# Fitting a minibinder to SKP1-like protein 4

A cysteine sits among the hydrophobic side chains of a mostly helical site on SKP1-like protein 4 from *Lolium rigidum*. A 92-residue minibinder faces this site, chiefly with its third and fourth helices. All structures and outcomes here are computed, and none has been checked by experiment.

Target: MVTSSKTVMLRSSDGEELVVQAETMAAASMLIRDMLEDDGAGAGVIPLPKVTGRILARVVDYCTCHYAAGHAVVNPDLERFDADFVGGMDHDTLMSLILAANYLDVQGLLGLACKTVADRTSRRKTPEKQVS

Starting binder: SKEEHRRELIKLIKELLEIAEERDEDSKKRFKKNLKEALEKAKEYVEENGDDDDFEEVWALLAAIAAKIKANDKFDFDVFKELLESALKELE

Co-folded model of the target and the binder:
Amino acid sequence: MVTSSKTVMLRSSDGEELVVQAETMAAASMLIRDMLEDDGAGAGVIPLPKVTGRILARVVDYCTCHYAAGHAVVNPDLERFDADFVGGMDHDTLMSLILAANYLDVQGLLGLACKTVADRTSRRKTPEKQVS
Amino acid sequence: SKEEHRRELIKLIKELLEIAEERDEDSKKRFKKNLKEALEKAKEYVEENGDDDDFEEVWALLAAIAAKIKANDKFDFDVFKELLESALKELE
């Protein structure tokens, strides 16, 4: 749907509720898209029992920013957003985000979070100790 | 059973480590094929074992390897070996 202003409520595993634009989430999450296509979706609430509210809020932020920028072809703001988005996350948060992105089938976020983990592993292997 | 799933993932990860030690062009194709199998099994076992933390961590580490390959088609086998060893630690 090109011009949907419909909202949907996402309910996290710990009971937090977030109201989001359906089009934004359906563009990013195959799971949410499939759930919205279910003609029996009760009152527009989507239970997401595998994602905590804290992680879900981060997923929604990612999807919202990328949806808004998705009409710009090349945008250095997205590279900066992505770097800032993951740059402050600790390992446990990154792992939770990977699991959430996989569950929700948010491919862009999944790739970003996985790449971040792999890149940090590369930095750990760099021999920075003075051995010379 | 969970123990059988754990043993199967250990086997698949050890096979990936063996391929990573070979470091030749034929290794890249075999690594991709075996990684796909390991990812599919890890995902299946997470679902079958009630989101077990160890299986979820293993899946996430394997997914990180796959994402690194997809993003740049770069086979840094030293990085992949470390990620695989981390995954193995979660199971052993």

Every change is in the binder. Each mutant is made from, and compared with, the best design so far.

## Ala60→Ile + Ala63→Val + Ala67→Gly + Leu83→Phe

Q: Ala60 grazes target Met95, Ile98, Leu99 and Cys114. Ala63 brushes that cysteine, Ala67 rests on it, and Leu83 meets target Ala118 and Thr121. What follows from shrinking position 67 and enlarging the others?

A: The mutant ranks worse and is dropped. It has no reliable placement on the target. Crowding or a helix loosened by glycine could be responsible, but the changes cannot be separated.

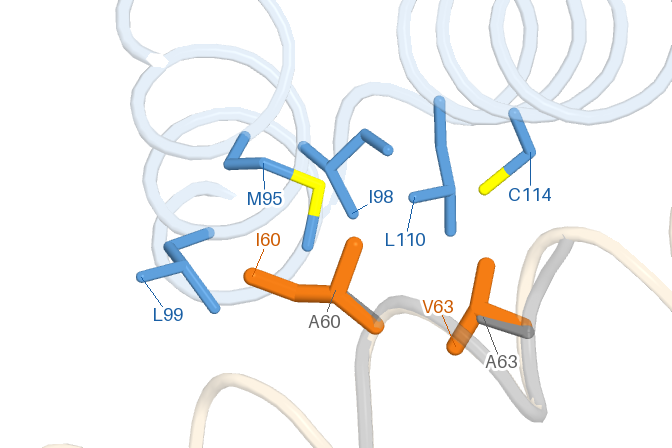
Ala60→Ile and Ala63→Val are overlaid on the earlier pose near target Met95, Ile98, Leu99 and Cys114, with old side chains gray, new ones orange and target residues blue. Each close-up shows one of several predicted models, with close polar atoms joined by dashes; some don't hold up in repeat predictions, and the text doesn't count them.

## Glu82→Asp

Q: Glu82 lies against target Thr121 and forms a salt bridge with target Arg124. How does a shorter acid fare?

A: It is inferior by the score, and its position on the target is uncertain. In this pose, aspartate may fall short of the arginine. The starting design stays.

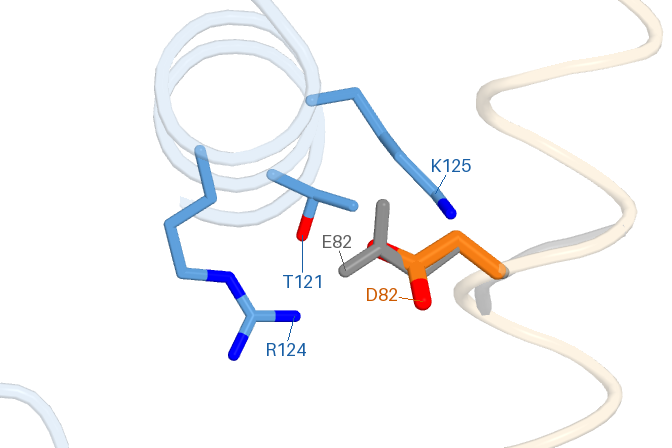
Glu82→Asp is overlaid on the earlier pose beside target Thr121, Arg124 and Lys125.

## Glu56→Lys + Glu57→Asp + Ala64→Val + Lys70→Ile

Q: Glu56 touches target Leu99, Glu57 target Met95, and Ala64 target Cys114 and Val117. Lys70 has no lasting partner. What does this combination do?

A: It is predicted to diminish binding and is discarded. No dependable complex emerges to show which change matters.

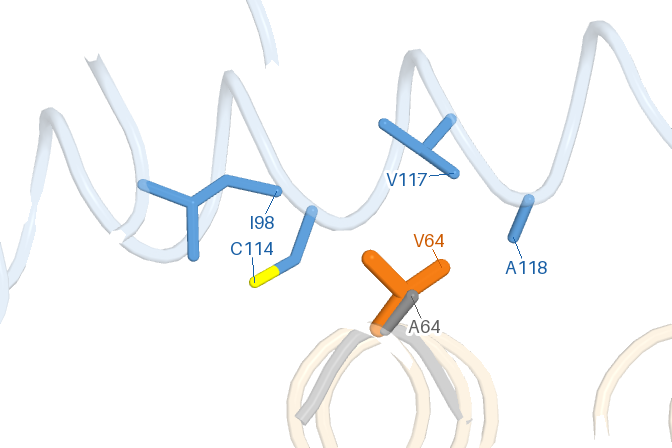
Ala64→Val is overlaid on the earlier pose near target Ile98, Cys114, Val117 and Ala118.

## Ala63→Ile

Q: Ala63, on helix 3, only skims target Cys114. What happens with a larger, branched side chain?

A: The mutant ranks better and becomes the best design so far. Ile63 nestles against target Ile98 and Asn102, and the binder shifts. Binder Trp59 gives up those residues, and binder Ala64 leaves target Val117. Meanwhile, binder Glu57 gains a hydrogen bond to target His91, and binder Ala60 settles on target Leu99. Isoleucine probably fills space that alanine left open.

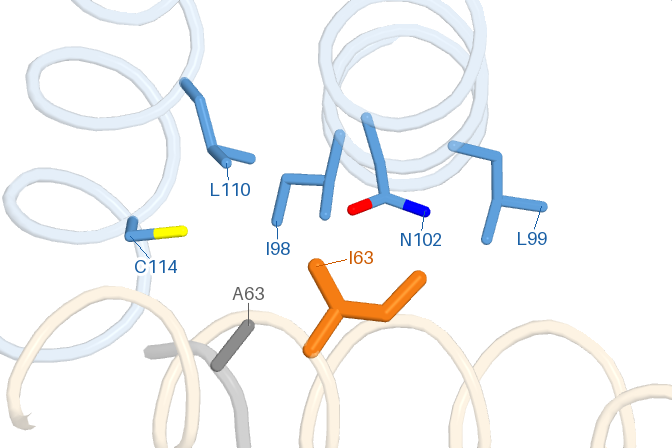
Ala63→Ile is shown with target Ile98, Leu99, Asn102, Leu110 and Cys114.

## Ile63→Ser

Q: Ile63 leans on target Ile98 and Asn102. What is the effect of a small polar residue here?

A: Serine is far inferior by the score, leaving no trustworthy pose. The position seems to need nonpolar bulk, so Ile63 stays.

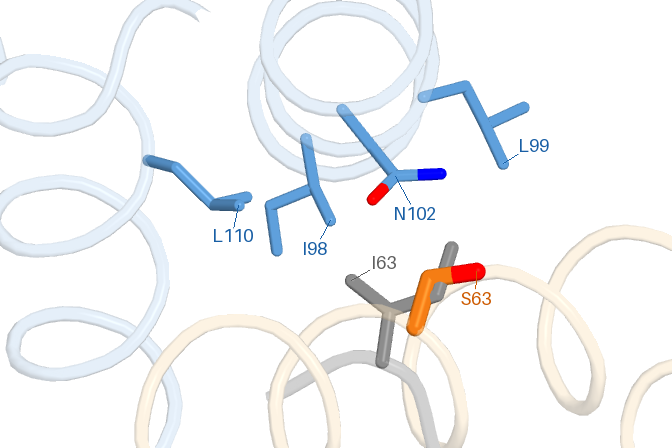
Ile63→Ser is shown with target Ile98, Leu99, Asn102 and Leu110.

## Ala67→Asn

Q: Ala67, a turn along the helix, now contacts target Leu110. How does an amide compare?

A: Asparagine is predicted to boost binding greatly and is kept. It reaches target Cys114 as well as Leu110. No new hydrogen bond appears, so fuller packing may contribute, though it hardly explains so large a gain.

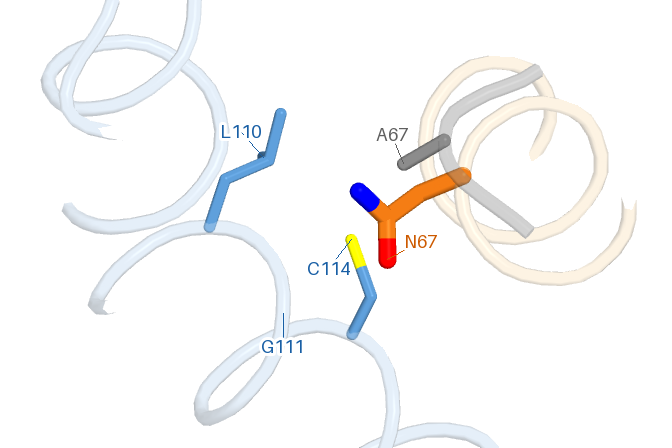
Ala67→Asn is shown with target Leu110, Gly111 and Cys114.

## Glu82→Asp with Ile63 and Asn67 present

Q: Glu82 now just brushes target Thr121 and has no salt bridge. What does shortening it do here?

A: This mutant is superior by the score and is carried forward. Asp82 lies against target Lys125. The same change ranked worse in the starting design, perhaps because it then had a salt bridge to lose.

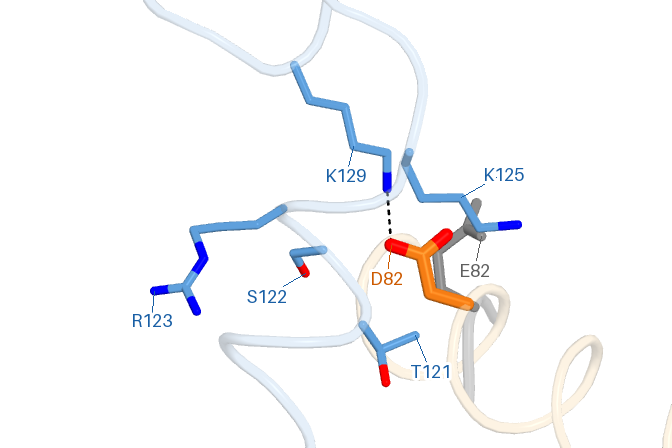
Glu82→Asp is shown with target Thr121, Ser122, Arg123, Lys125 and Lys129.

## Asn67→Glu

Q: In the best design so far, Asn67 rests on target Cys114. Does a longer, charged residue matter?

A: The ranking hardly moves, and Asn67 stays. Glutamate touches target Leu110 and Cys114, suggesting that reach counts for more than the amide itself.

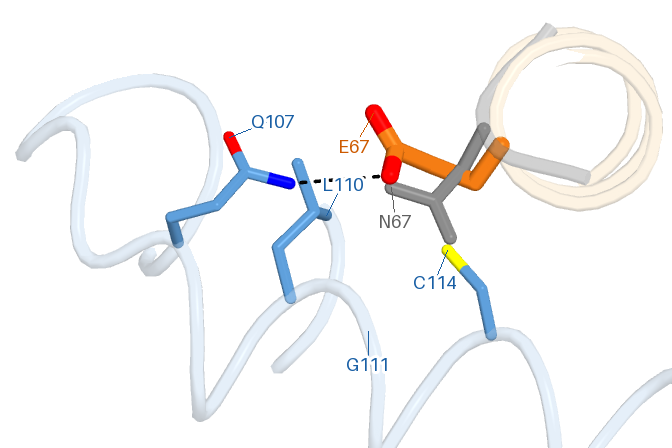
Asn67→Glu is shown with target Gln107, Leu110, Gly111 and Cys114.

## Glu57→Val

Q: Glu57 hydrogen-bonds to target His91 and contacts target Met95, but sits near the like-charged target Asp92. How does valine do?

A: It ranks far worse, cannot be placed with confidence and is dropped. Valine removes the repulsion but cannot hydrogen-bond through its side chain, and its branching suits helices poorly. Either cost may outweigh the relief.

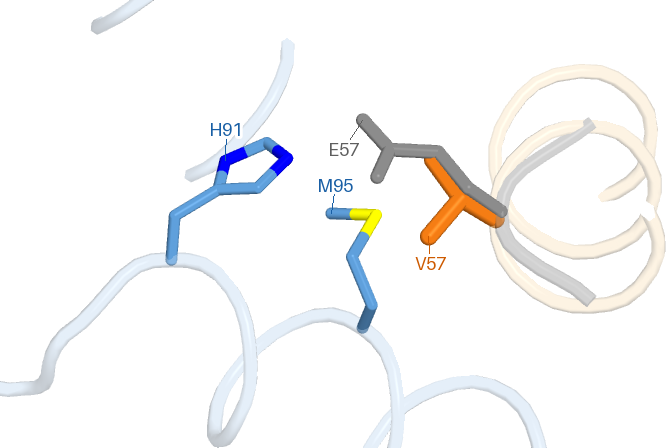
Glu57→Val is overlaid on the earlier pose beside target His91 and Met95.

## Glu57→His

Q: What if the same glutamate, beside target His91, Asp92 and Met95, becomes histidine?

A: The mutant is about level by the score, so Glu57 stays. His57 hydrogen-bonds to target Asp92 and still touches Met95; one polar link apparently substitutes for another. Elsewhere, binder Leu83 reaches target Val117, while binder Asp53 comes close to the like charge of target Asp92.

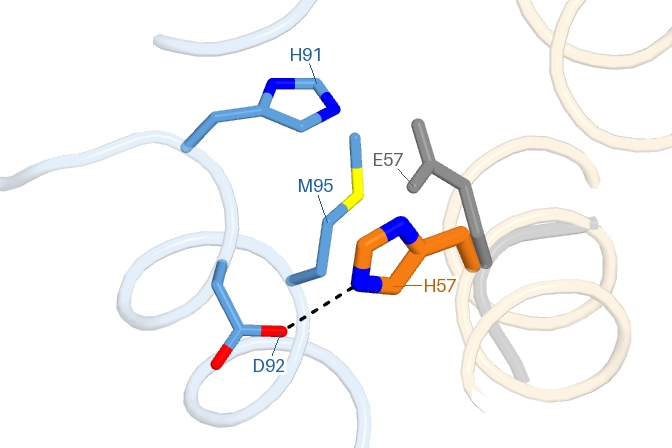
Glu57→His is shown with target His91, Asp92 and Met95.

## Arg23→Glu

Q: Arg23 sits in a binder loop without a consistent target contact. What does reversing its charge do?

A: Predicted binding is essentially unchanged, and the change is not kept. Binder Asn67 picks up target Leu110, but Glu23 also lacks a partner, which probably explains the tie.

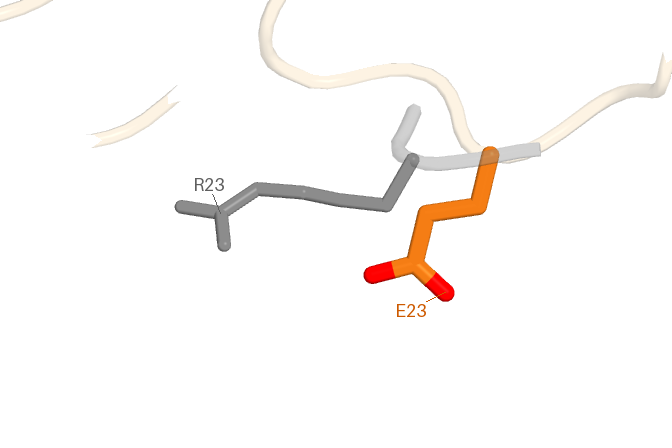
Arg23→Glu is shown with no target residue close enough to draw.

## Ala64→Val

Q: Ala64 sits against target Cys114. What comes of added bulk?

A: The mutant ranks about the same, and Ala64 remains. Valine extends to target Val117 and Ala118, but binder Leu83 loses Ala118, so gain and loss may cancel.

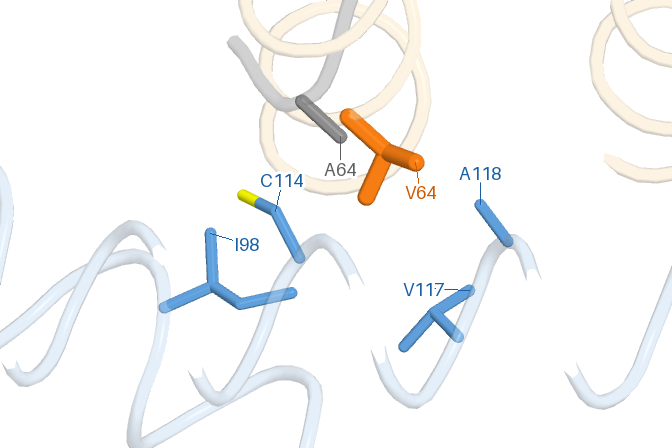
Ala64→Val is shown with target Ile98, Cys114, Val117 and Ala118.

## Asp53→Lys + Glu57→His + Leu61→Tyr + Ser86→Asp

Q: Asp53 and Ser86 have no regular partners. Glu57 meets target His91 and Met95 near Asp92, and Leu61 touches Met95. How do these changes fare together?

A: They are predicted to boost binding, and all are carried forward. Lys53 forms a salt bridge with target Asp92, and His57 hydrogen-bonds to it. Tyr61 spans target His91, Met95 and Val117. Asp86 hydrogen-bonds to target Thr121 and pairs with target Arg124 and Lys125. Binder Leu83 also gains target Val117, and binder Glu90 hydrogen-bonds to target His91.

Complementary charges at both ends of the patch plausibly help. No single change can take the credit, and His57 alone made little difference.

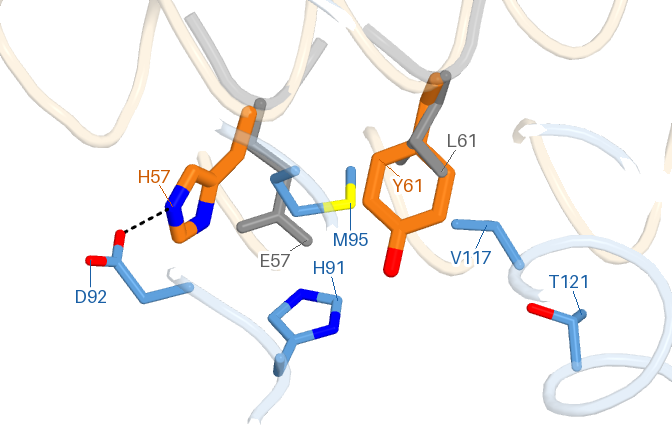
Glu57→His and Leu61→Tyr are shown with target His91, Asp92, Met95, Val117 and Thr121.

## Asp86→Glu

Q: Asp86 links to target Thr121, Arg124 and Lys125. What does lengthening it do?

A: The two designs rank nearly alike, so Asp86 stays. Glutamate holds only target Lys125, and some binder packing on target His91 and Asp92 lapses. The contacts do not explain why these losses cost so little.

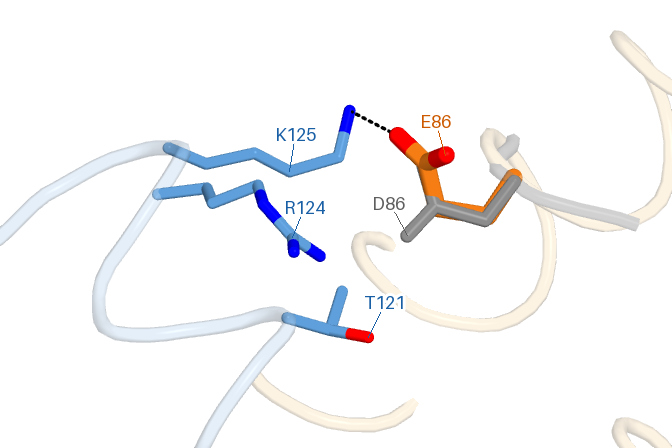
Asp86→Glu is shown with target Thr121, Arg124 and Lys125.

## Trp59→Phe + Tyr61→Trp + Ile63→Tyr + Leu83→Ile

Q: On the target, Trp59 touches Leu99; Tyr61 covers His91, Met95 and Val117; Ile63 meets Ile98 and Asn102; and Leu83 contacts Val117, Ala118 and Thr121. What does reshaping them do?

A: Binding is predicted to diminish sharply, and the mutant is discarded. It finds no convincing pose. Larger rings at 61 and 63 may crowd the interface, though neither is tested alone.

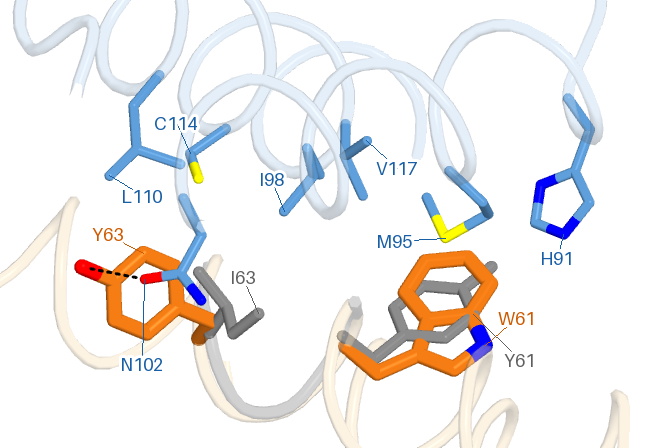
Ile63→Tyr and Tyr61→Trp are overlaid on the earlier pose near target His91, Met95, Ile98, Asn102, Cys114 and Val117.

## Glu56→Asn

Q: Glu56 lies on target Leu99. How does a shorter, neutral residue compare?

A: It is comparable by the score and is not adopted. Asn56 keeps the contact, suggesting that charge is unnecessary here, although binder Lys53 loses its salt bridge to target Asp92.

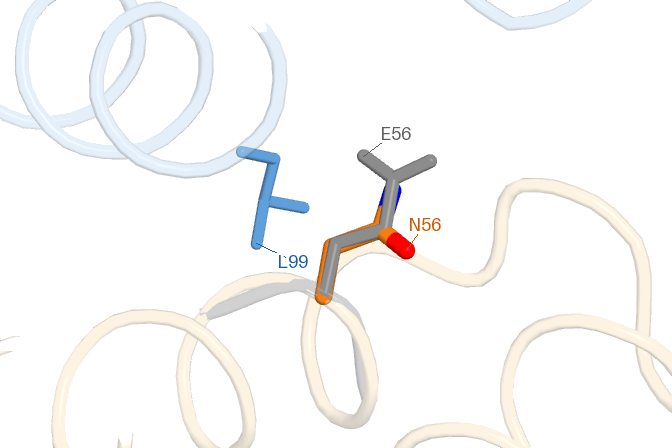
Glu56→Asn is shown with target Leu99.

## Glu47→Asp + Lys53→Leu + Asp86→Glu + Lys89→Gln

Q: Glu47 pairs with target Lys50, Lys53 with target Asp92, and Asp86 with target Arg124 and Lys125, besides hydrogen-bonding to Thr121. Lys89 sits near the like-charged target Arg124. What is the net effect?

A: The ranking is much the same, and the changes are dropped. The salt bridges at 47 and 53 vanish, as do the hydrogen bonds from binder positions 86 and 90. Glu86 keeps both basic partners, and Gln89 removes a repulsion, which may offset the losses.

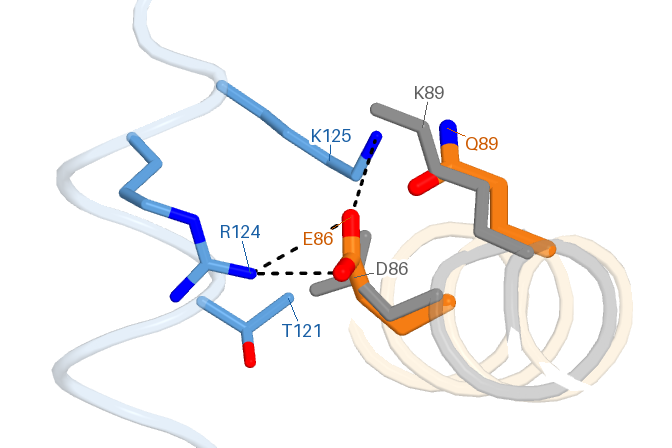
Asp86→Glu and Lys89→Gln are shown with target Thr121, Arg124 and Lys125.

## The best design overall

The best design carries Asp53→Lys + Glu57→His + Leu61→Tyr + Ala63→Ile + Ala67→Asn + Glu82→Asp + Ser86→Asp. It ranks far better than the start, and its interface is predicted with confidence.

Final binder: SKEEHRRELIKLIKELLEIAEERDEDSKKRFKKNLKEALEKAKEYVEENGDDKDFEHVWAYLIAIANKIKANDKFDFDVFKDLLEDALKELE

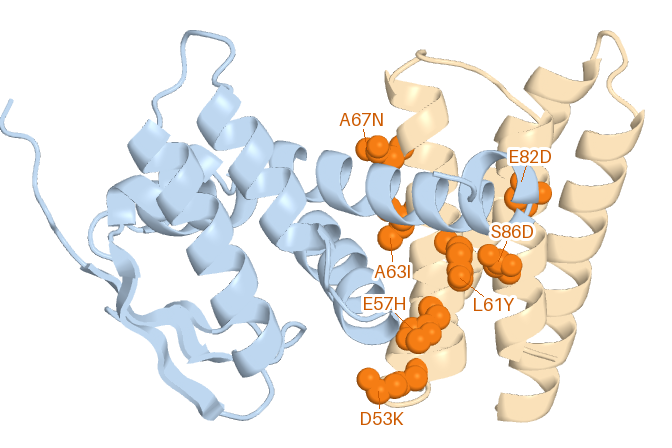
The final complex shows the target in pale blue, the binder in pale orange and side chains that differ from the start as orange spheres.

## What this target wants

The predictions favor isoleucine at binder position 63, against target Ile98 and Asn102, and a residue longer than alanine at 67, either asparagine or glutamate, against target Cys114. Binder Trp59, Ala60, Tyr61, Ala64 and Leu83 complete the packing from target Met95 to Thr121, with valine tolerated at 64.

At the edges, they favor a hydrogen-bonding glutamate or histidine at binder position 57, near target His91 and Asp92, and acids on helix 4 facing target Arg124 and Lys125. Either acid serves at 86, while aspartate is preferred at 82 once Ile63 and Asn67 are present. The salt bridges from binder positions 47 and 53 appear dispensable, at least alongside other changes.

The predictions most clearly disfavor serine at 63 and valine at 57, and they argue for caution in reshaping several central side chains at once.